# Side-chain replacements in a minibinder against a YtkA-like protein

The target was a YtkA-like domain-containing protein from an unclassified Bradyrhizobium.

Target sequence (possibly a single domain): MRTIVCMLVAVAALTAGYPQAAHGQVRAKAAVTCVSAGQVLEYDCTIRLANARSGEPLSGLTVSVGADMPSMPGMHNVRAVKATEQAEKGAYKVRLELEMHGDWAVQIDLRGAVRDRVISMLRFEEADVTDVKPSSGRRGH

Starting minibinder: SRRERFIRDVREFVGVLAELHDEYGLSEDELARLFREFIYRNYGFRPNPRDARWLFRAKWREVRQ

Predicted starting complex, target first:
């Protein structure tokens, strides 16, 4: 069941008396693609950042990338490394050196015109890096 | 630190698992299950089986050098 009906009623009341200048606070979304760098536990990652509302690429940001393992909280973490902006608008590259293979929360901290933190869940294997999808149909994990 | 203690403790426990393997012939599945239980009992969290097995194998190679 969609919440659109309830949200439409609430939106009409809220927007009339409380205009959201959400337009003044930009949130980011990230698409992260990683490939093995040819050395054990090293990966070259491309991060594509966009405005979460408009989809417009976000250029000119300072991008710091770290990682932690959610299944072993605080036991394996990767010191944040600065990503290098690419010629493609909104694209940033970073070399990640991980402590082990497995499922990592890649933590992307943004500074500059946009201040945000985006987390991307990835599975790092020897040769392959894949997205870890949320288990939306399972509640008992 | 807690992180340093964790790394040391899991390496030491994998050493115990290696002795049990040599003496009783436990399978990798049995060893990995014991390893996950050790983490739960001593640190209060349950790593997913895939991550736990990769950590176990990494420490196993270190112990078996």
């Amino acid at each position: 069941m969609r919440t659109i009906v309830c949200m439409l009623v609430a939106v009409a009341a809220l927007t009339a008396g409380y205009p959201q200048a959400a337009h003044g606070q930009v949130r980011a979304k990230a698409a992260v693609t990683c490939v093995s760098a040819g050395q054990v536990l090293e990966y070259d990652c491309t991060i594509r950042l966009a405005n979460a509302r408009s989809g417009e690429p976000l250029s000119g940001l300072t991008v710091s990338v770290g990682a932690d393992m959610p299944s072993m909280p605080g036991m394996h973490n990767v010191r944040a490394v600065k990503a290098t902006e690419q010629a493609e608008k909104g694209a940033y590259k970073v070399r990640l050196e991980l402590e082990m293979h497995g499922d990592w929360a890649v933590q992307i901290d943004l500074r500059g015109a946009v201040r945000d933190r985006v987390i991307s869940m990835l599975r790092f294997e020897e040769a392959d890096v894949t997205d870890v999808k949320p288990s939306s149909g399972r509640r008992g994990h | 630190s807690r992180r340093e203690r964790f790394i040391r403790d899991v390496r030491e426990f994998v050493g115990v698992l290696a002795e049990l393997h040599d003496e009783y012939g436990l399978s990798e599945d049995e060893l990995a299950r014991l390893f996950r239980e050790f983490i739960y009992r001593n640190y209060g969290f349950r790593p997913n089986p895939r991550d736990a097995r990769w950590l176990f194998r990494a420490k196993w190679r270190e112990v078996r050098q």

The structures and binding effects described here may be plausible, but all were computed rather than measured.

## 1. Arg2Met

Arg2Met, in the binder's first helix, left predicted binding essentially unchanged. The arginine had rested against Met75 in a target loop, and methionine did the same. This contact probably needed only the nonpolar stretch that both side chains offer, with little role for the charge. The starting sequence remained the working design.

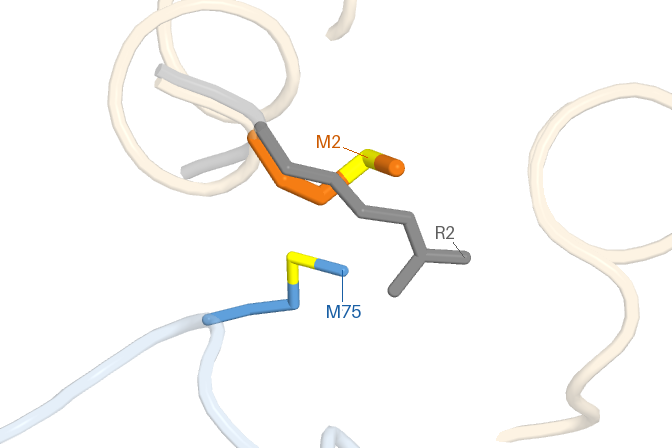
Arg2Met beside target Met75, with the old side chain in gray, the new one in orange and the target in blue. These views use one predicted model apiece and draw its polar contacts as dashes; some don't hold up in repeat predictions, and the text doesn't count them.

## 2. Pro47Met

Predicted binding was weaker with Pro47Met, in the loop before the binder's third helix. Proline had lain against target Ser71 and Met72, whereas the mutant could not be placed reliably on the target. Because its ring restricts the backbone, proline may have held the loop in a shape that flexible methionine could not maintain. The replacement was dropped.

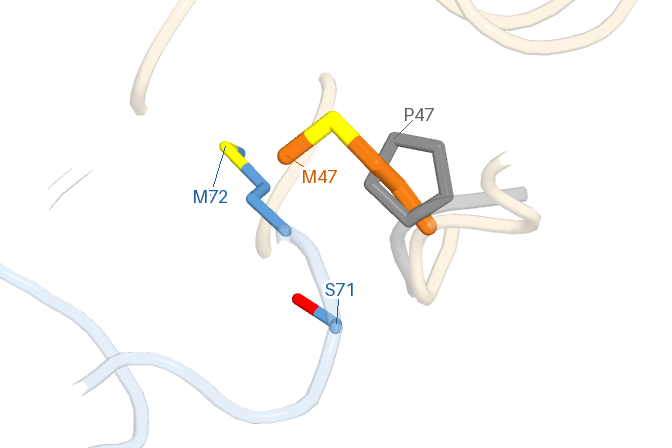
Pro47Met overlaid on the earlier design's pose, with target Ser71 and Met72.

## 3. Leu55His

The third-helix mutant Leu55His was inferior to the working design by the score. Leucine had nestled against target Met72 and Met100, and with histidine the binding arrangement became uncertain. A flat, polar ring was probably a poor substitute for a branched hydrocarbon beside these methionines. Leucine stayed.

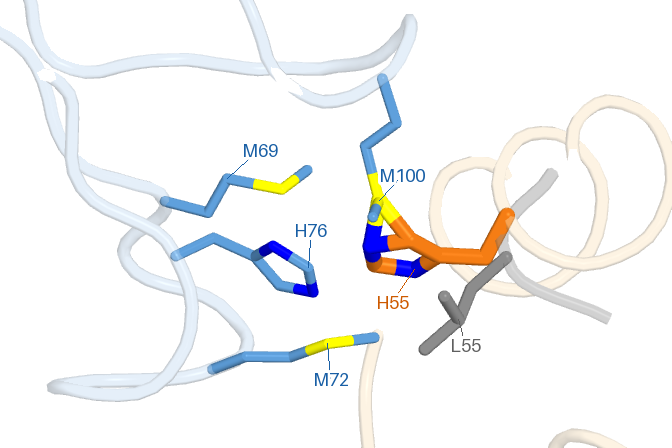
Leu55His with target Met69, Met72, His76 and Met100.

## 4. Arg50His

Arg50His, in the third helix, made predicted binding stronger. The binder's arginine had pressed against target Arg123, putting positive charges close together. Histidine, mostly uncharged at neutral pH, kept the contact and presumably eased the repulsion. Elsewhere, binder Trp54 gained contact with target Glu126, while binder Pro47 lost contact with target Ser71. This mutant became the working design.

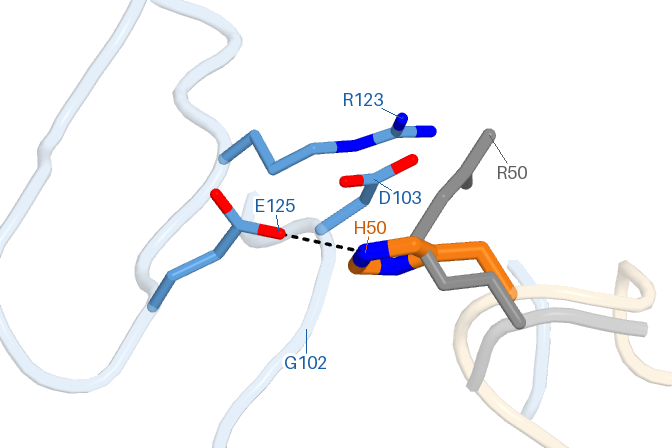
Arg50His among target Gly102, Asp103, Arg123 and Glu125.

## 5. Arg3Ile

With Arg3Ile in the first helix, predicted binding was weaker. Arginine had leaned on target Met75, donated a hydrogen bond to its backbone and formed a salt bridge with target Glu99. Isoleucine preserved only the nonpolar contact with Met75. Its inability to make polar interactions was a likely cause of the decline, and the replacement was not kept.

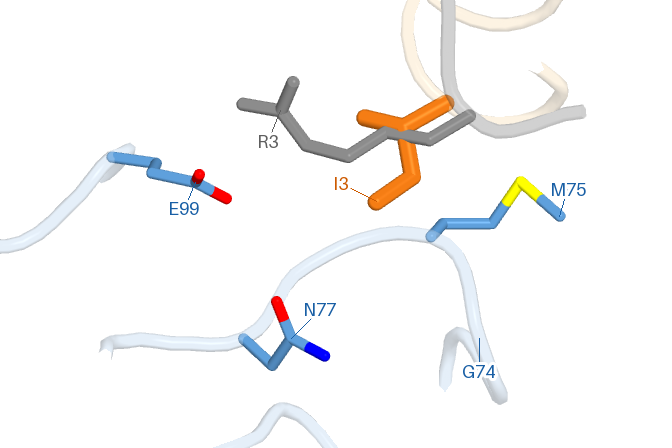
Arg3Ile near target Gly74, Met75, Asn77 and Glu99.

## 6. Phe45Val

The binder loop replacement Phe45Val was far inferior by the score. The phenylalanine ring had spread across target Met72, Pro73 and Met75, and no dependable placement emerged for the mutant. Valine is also hydrophobic, but it was probably too short to cover this stretch of the target's loop. The working design retained phenylalanine.

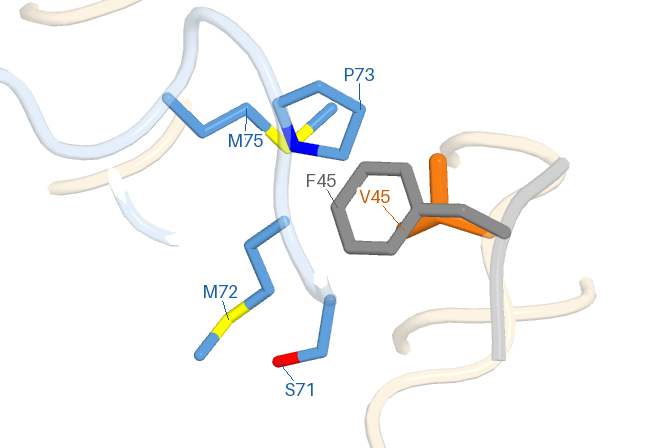
Phe45Val alongside target Ser71, Met72, Pro73 and Met75.

## 7. Ala52Gly

Predicted binding became much weaker with Ala52Gly, in the third helix. Alanine had only grazed target Met72, yet the mutant's position on the target was uncertain. So slight a contact hardly accounted for the loss. Glycine gives the backbone extra freedom and tends to destabilize helices, so it may have loosened the one presenting binder Asp51, Trp54 and Leu55. Alanine was kept.

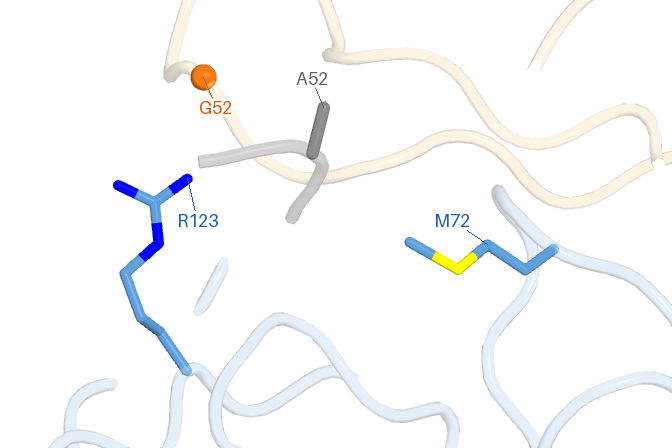
Ala52Gly superimposed on the earlier design's pose, with target Met72 and Arg123.

## 8. Leu55Met

Leu55Met, in the third helix, proved far inferior by the score and was discarded. Where leucine had fitted against target Met72 and Met100, methionine gave no trustworthy model of the complex. Since this replacement was nonpolar, polarity alone could not explain both it and Leu55His. Together they suggested that the site favored leucine's particular branched shape.

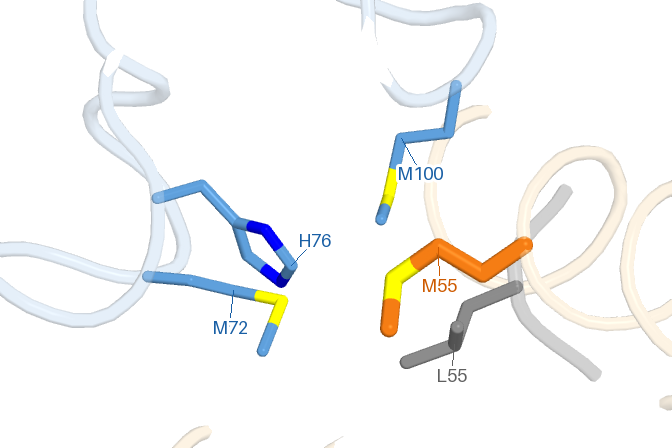
Leu55Met with target Met72, His76 and Met100.

## 9. Arg3Met

The first-helix replacement Arg3Met gave much weaker predicted binding. Methionine touched target Met75 and Glu99, but could reproduce neither arginine's hydrogen bond to the Met75 backbone nor its salt bridge to Glu99. A new contact between binder Tyr43 and target Met75 did not compensate. As with isoleucine, a nonpolar side chain seemed ill suited to these polar partners, and arginine stayed.

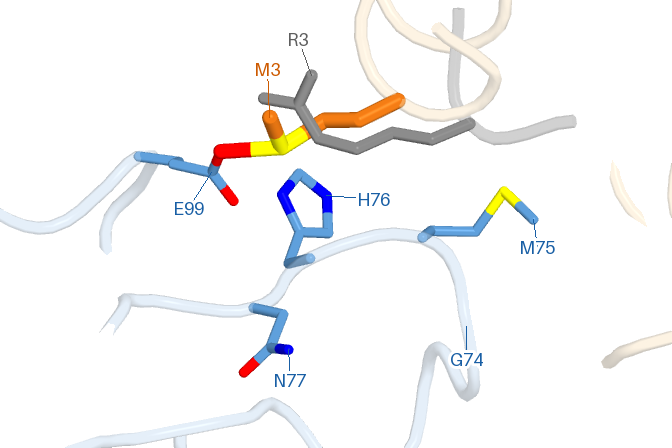
Arg3Met near target Gly74, Met75, His76, Asn77 and Glu99.

## 10. Ala58Asp

Ala58Asp, farther along the third helix, was superior by the score. Neither alanine nor aspartate made a persistent contact with the target, and the only change noted elsewhere was that binder Asp51 no longer rested against target Gly102. The contacts therefore did not explain the gain. The replacement was carried forward, making the working design Arg50His/Ala58Asp.

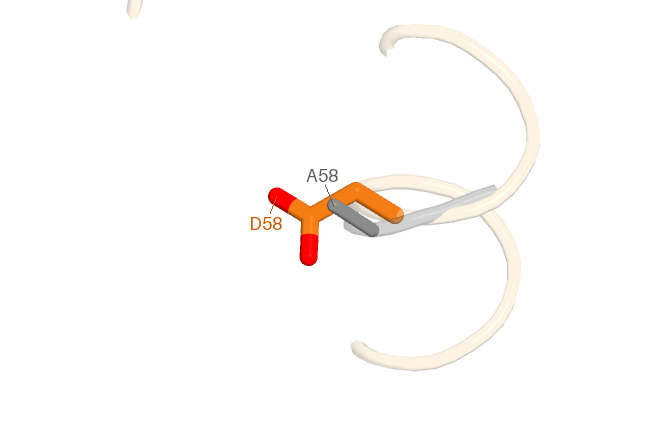
Ala58Asp, with no target residue near enough to be drawn.

## 11. Phe6Trp

Predicted binding was stronger with Phe6Trp, in the first helix. Tryptophan preserved phenylalanine's contact with target Met75 and added a hydrogen bond to target His76. Its indole ring combines a broad nonpolar face with an NH donor that phenylalanine lacks, which plausibly suited a spot where methionine and histidine lie side by side. Binder Tyr43 also came into contact with target Met75. The working design became Phe6Trp/Arg50His/Ala58Asp.

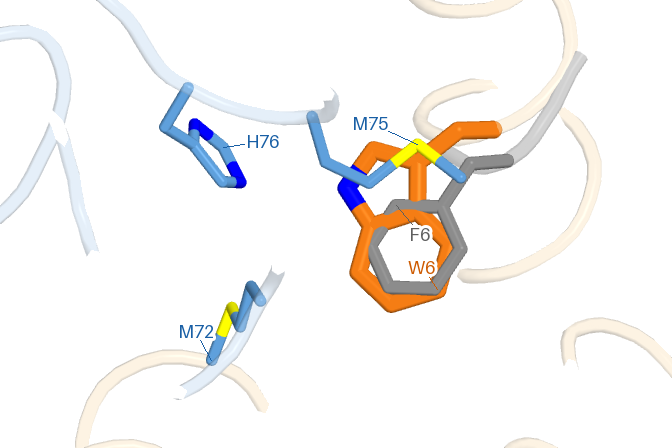
Phe6Trp beside target Met72, Met75 and His76.

## 12. Phe56Leu

By the score, the third-helix mutant Phe56Leu was inferior. Neither side chain engaged the target consistently, but the mutant lost a hydrogen bond that binder His50 was by then making to target Glu125. The larger phenylalanine may have helped to position the helix from within the binder, and it was retained.

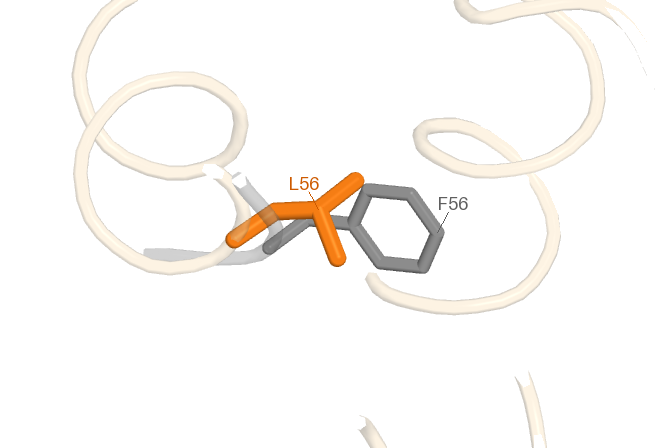
Phe56Leu, with no target residue within drawing distance.

## 13. Tyr43His

Tyr43His, in the second helix, made predicted binding much weaker. Tyrosine had lain against target Met75, whereas histidine found no lasting partner on the target. Binder Asn48 also stopped resting against target Ser71. The smaller, more polar ring probably covered the methionine poorly and may have unsettled the adjoining binder loop. The mutant was set aside.

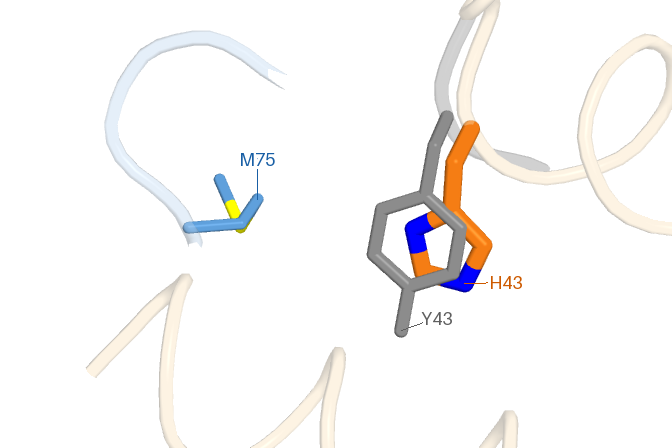
Tyr43His with target Met75.

## 14. Lys59Val

Much weaker predicted binding followed Lys59Val, in the third helix. Lysine had made no sustained contact with the target, and the mutant could not be positioned with any certainty, so the contacts offered no explanation. One possibility was that valine, which branches close to the backbone and is less favorable in helices, disturbed the binder's own structure. Lysine remained.

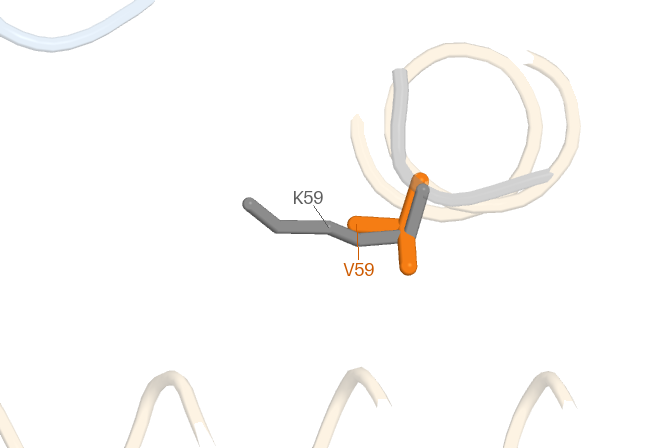
Lys59Val overlaid on the earlier design's pose, with no target residue close enough to show.

## 15. Arg36Ala

The second-helix mutant Arg36Ala was far inferior by the score and was not carried forward. Neither arginine nor alanine was in regular contact with the target, leaving the result unexplained at the interface. Removing arginine might have affected the binder's internal interactions or its overall charge balance.

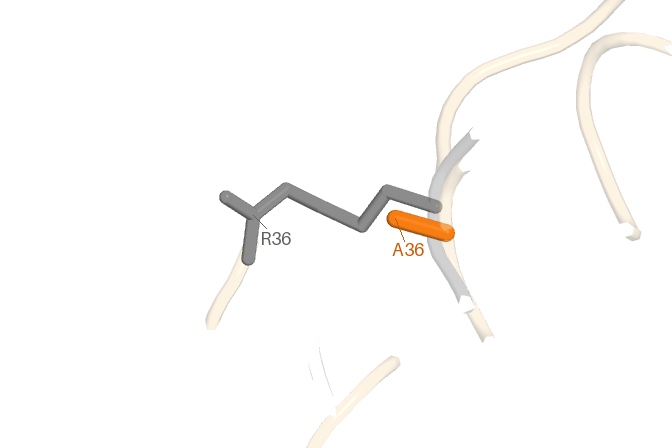
Arg36Ala, with no target residue near enough to appear.

## 16. Leu55Ala

With Leu55Ala in the third helix, predicted binding was much weaker. Alanine still reached target Met100 but lost leucine's contact with target Met72. Binder Asp58 now settled against target His101 and hydrogen-bonded to its backbone and side chain, which did not make up the difference. Like the histidine and methionine mutants, this one pointed to a need for leucine's size and shape. The working design was unchanged.

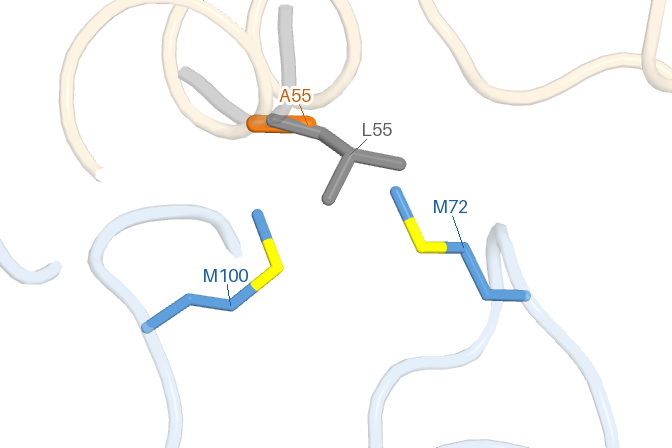
Leu55Ala with target Met72 and Met100.

## 17. Arg3Gln

Arg3Gln, in the first helix, was about level with the working design by the score. By this stage arginine only brushed target Gly74 and Met75. Glutamine lay against Met75 and hydrogen-bonded to target Asn77. Elsewhere, binder Asn48 gained a hydrogen bond to target Asp103, and binder Asp51 regained contact with target Gly102.

These additions brought no clear advantage, so arginine stayed. The position seemed to tolerate a polar side chain better than a nonpolar one, although isoleucine and methionine had been tried in an earlier design, where arginine had a salt bridge to lose.

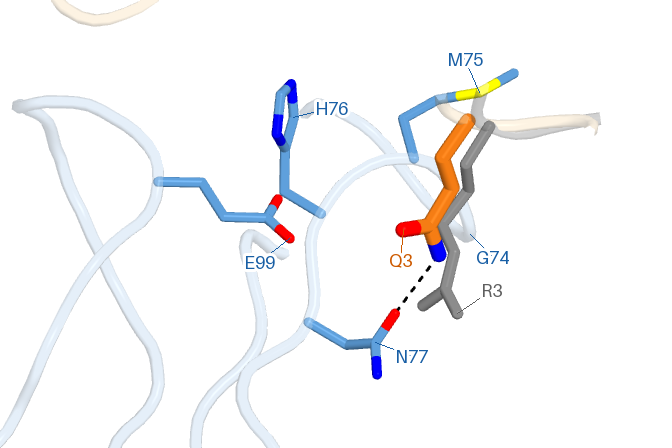
Arg3Gln among target Gly74, Met75, His76, Asn77 and Glu99.

## 18. Asn48Leu

The binder loop replacement Asn48Leu led to weaker predicted binding. Leucine kept asparagine's contact with target Ser71, including the hydrogen bond made through the binder's backbone, and also reached target Asp103. Meanwhile, binder His50 lost its hydrogen bond to target Glu125. That loss, or the cost of placing a hydrocarbon against a carboxylate, may have outweighed the added contact. Asparagine was retained.

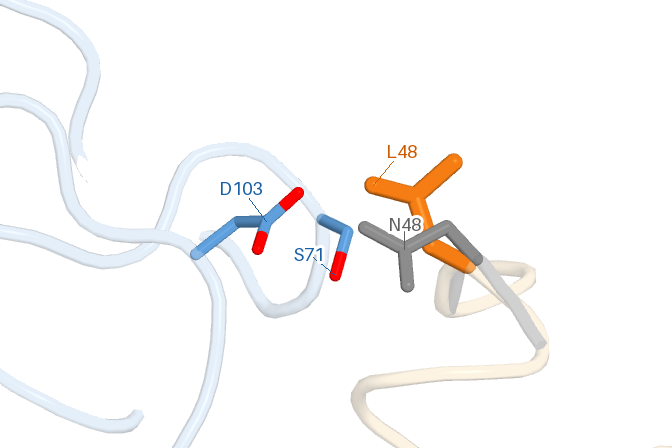
Asn48Leu beside target Ser71 and Asp103.

## 19. Tyr43Phe

Tyr43Phe, in the second helix, was inferior by the score and was not adopted. Phenylalanine only skimmed target Met75, against which tyrosine had sat closely. The hydroxyl had shown no hydrogen bond to the target, but it may have extended the ring's reach or helped to orient it. The penalty was smaller than with histidine, consistent with phenylalanine keeping a trace of the contact.

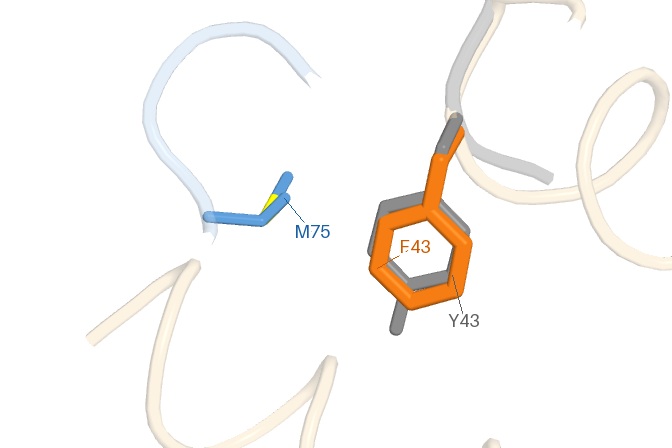
Tyr43Phe with target Met75.

## The final design

The best design overall was Phe6Trp/Arg50His/Ala58Asp. Its predicted binding was much stronger than that of the starting minibinder, and its interface was modelled with confidence.

Final sequence: SRRERWIRDVREFVGVLAELHDEYGLSEDELARLFREFIYRNYGFRPNPHDARWLFRDKWREVRQ

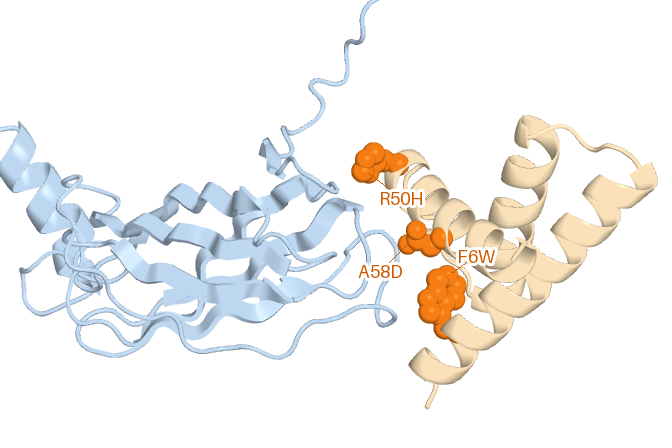
The whole final complex, with the target in pale blue, the binder in pale orange and the side chains of Phe6Trp/Arg50His/Ala58Asp as orange spheres.

## What the target wants from a binder

The predictions favored close coverage of the target's methionine-rich loop. Binder Phe45 spanned target Met72, Pro73 and Met75, while binder Arg2, Trp6 and Tyr43 gathered around Met75. Large aromatic side chains were preferred: phenylalanine at binder position 45, tyrosine at 43, and at 6 a tryptophan that could also hydrogen-bond to target His76. Binder position 2 accepted either arginine or methionine. Around target Met72, shape appeared to matter most, with rigid proline favored at binder position 47 and leucine at 55, where it also met target Met100.

On the polar side of the site, the predictions favored histidine at binder position 50, which could sit beside target Arg123 with little charge and hydrogen-bond to target Glu125. Asparagine was preferred to leucine at binder position 48, next to target Ser71. Binder Asp51 touched target Met69 and hydrogen-bonded to target Ser71 and the Asp103 backbone, despite the like charge of Asp103, and binder Trp54 lay across target His101, Glu125 and Glu126. Neither Asp51 nor Trp54 was replaced, so the preferences there remained untested.

The predictions argued against a positive charge facing target Arg123, nonpolar side chains at binder position 3, smaller side chains at 43 and 45, and histidine, methionine or alanine at 55. They also depended on binder residues with little or no target contact, favoring aspartate at 58 and the retention of Arg36, Ala52, Phe56 and Lys59, perhaps because these supported the helices that presented the interface.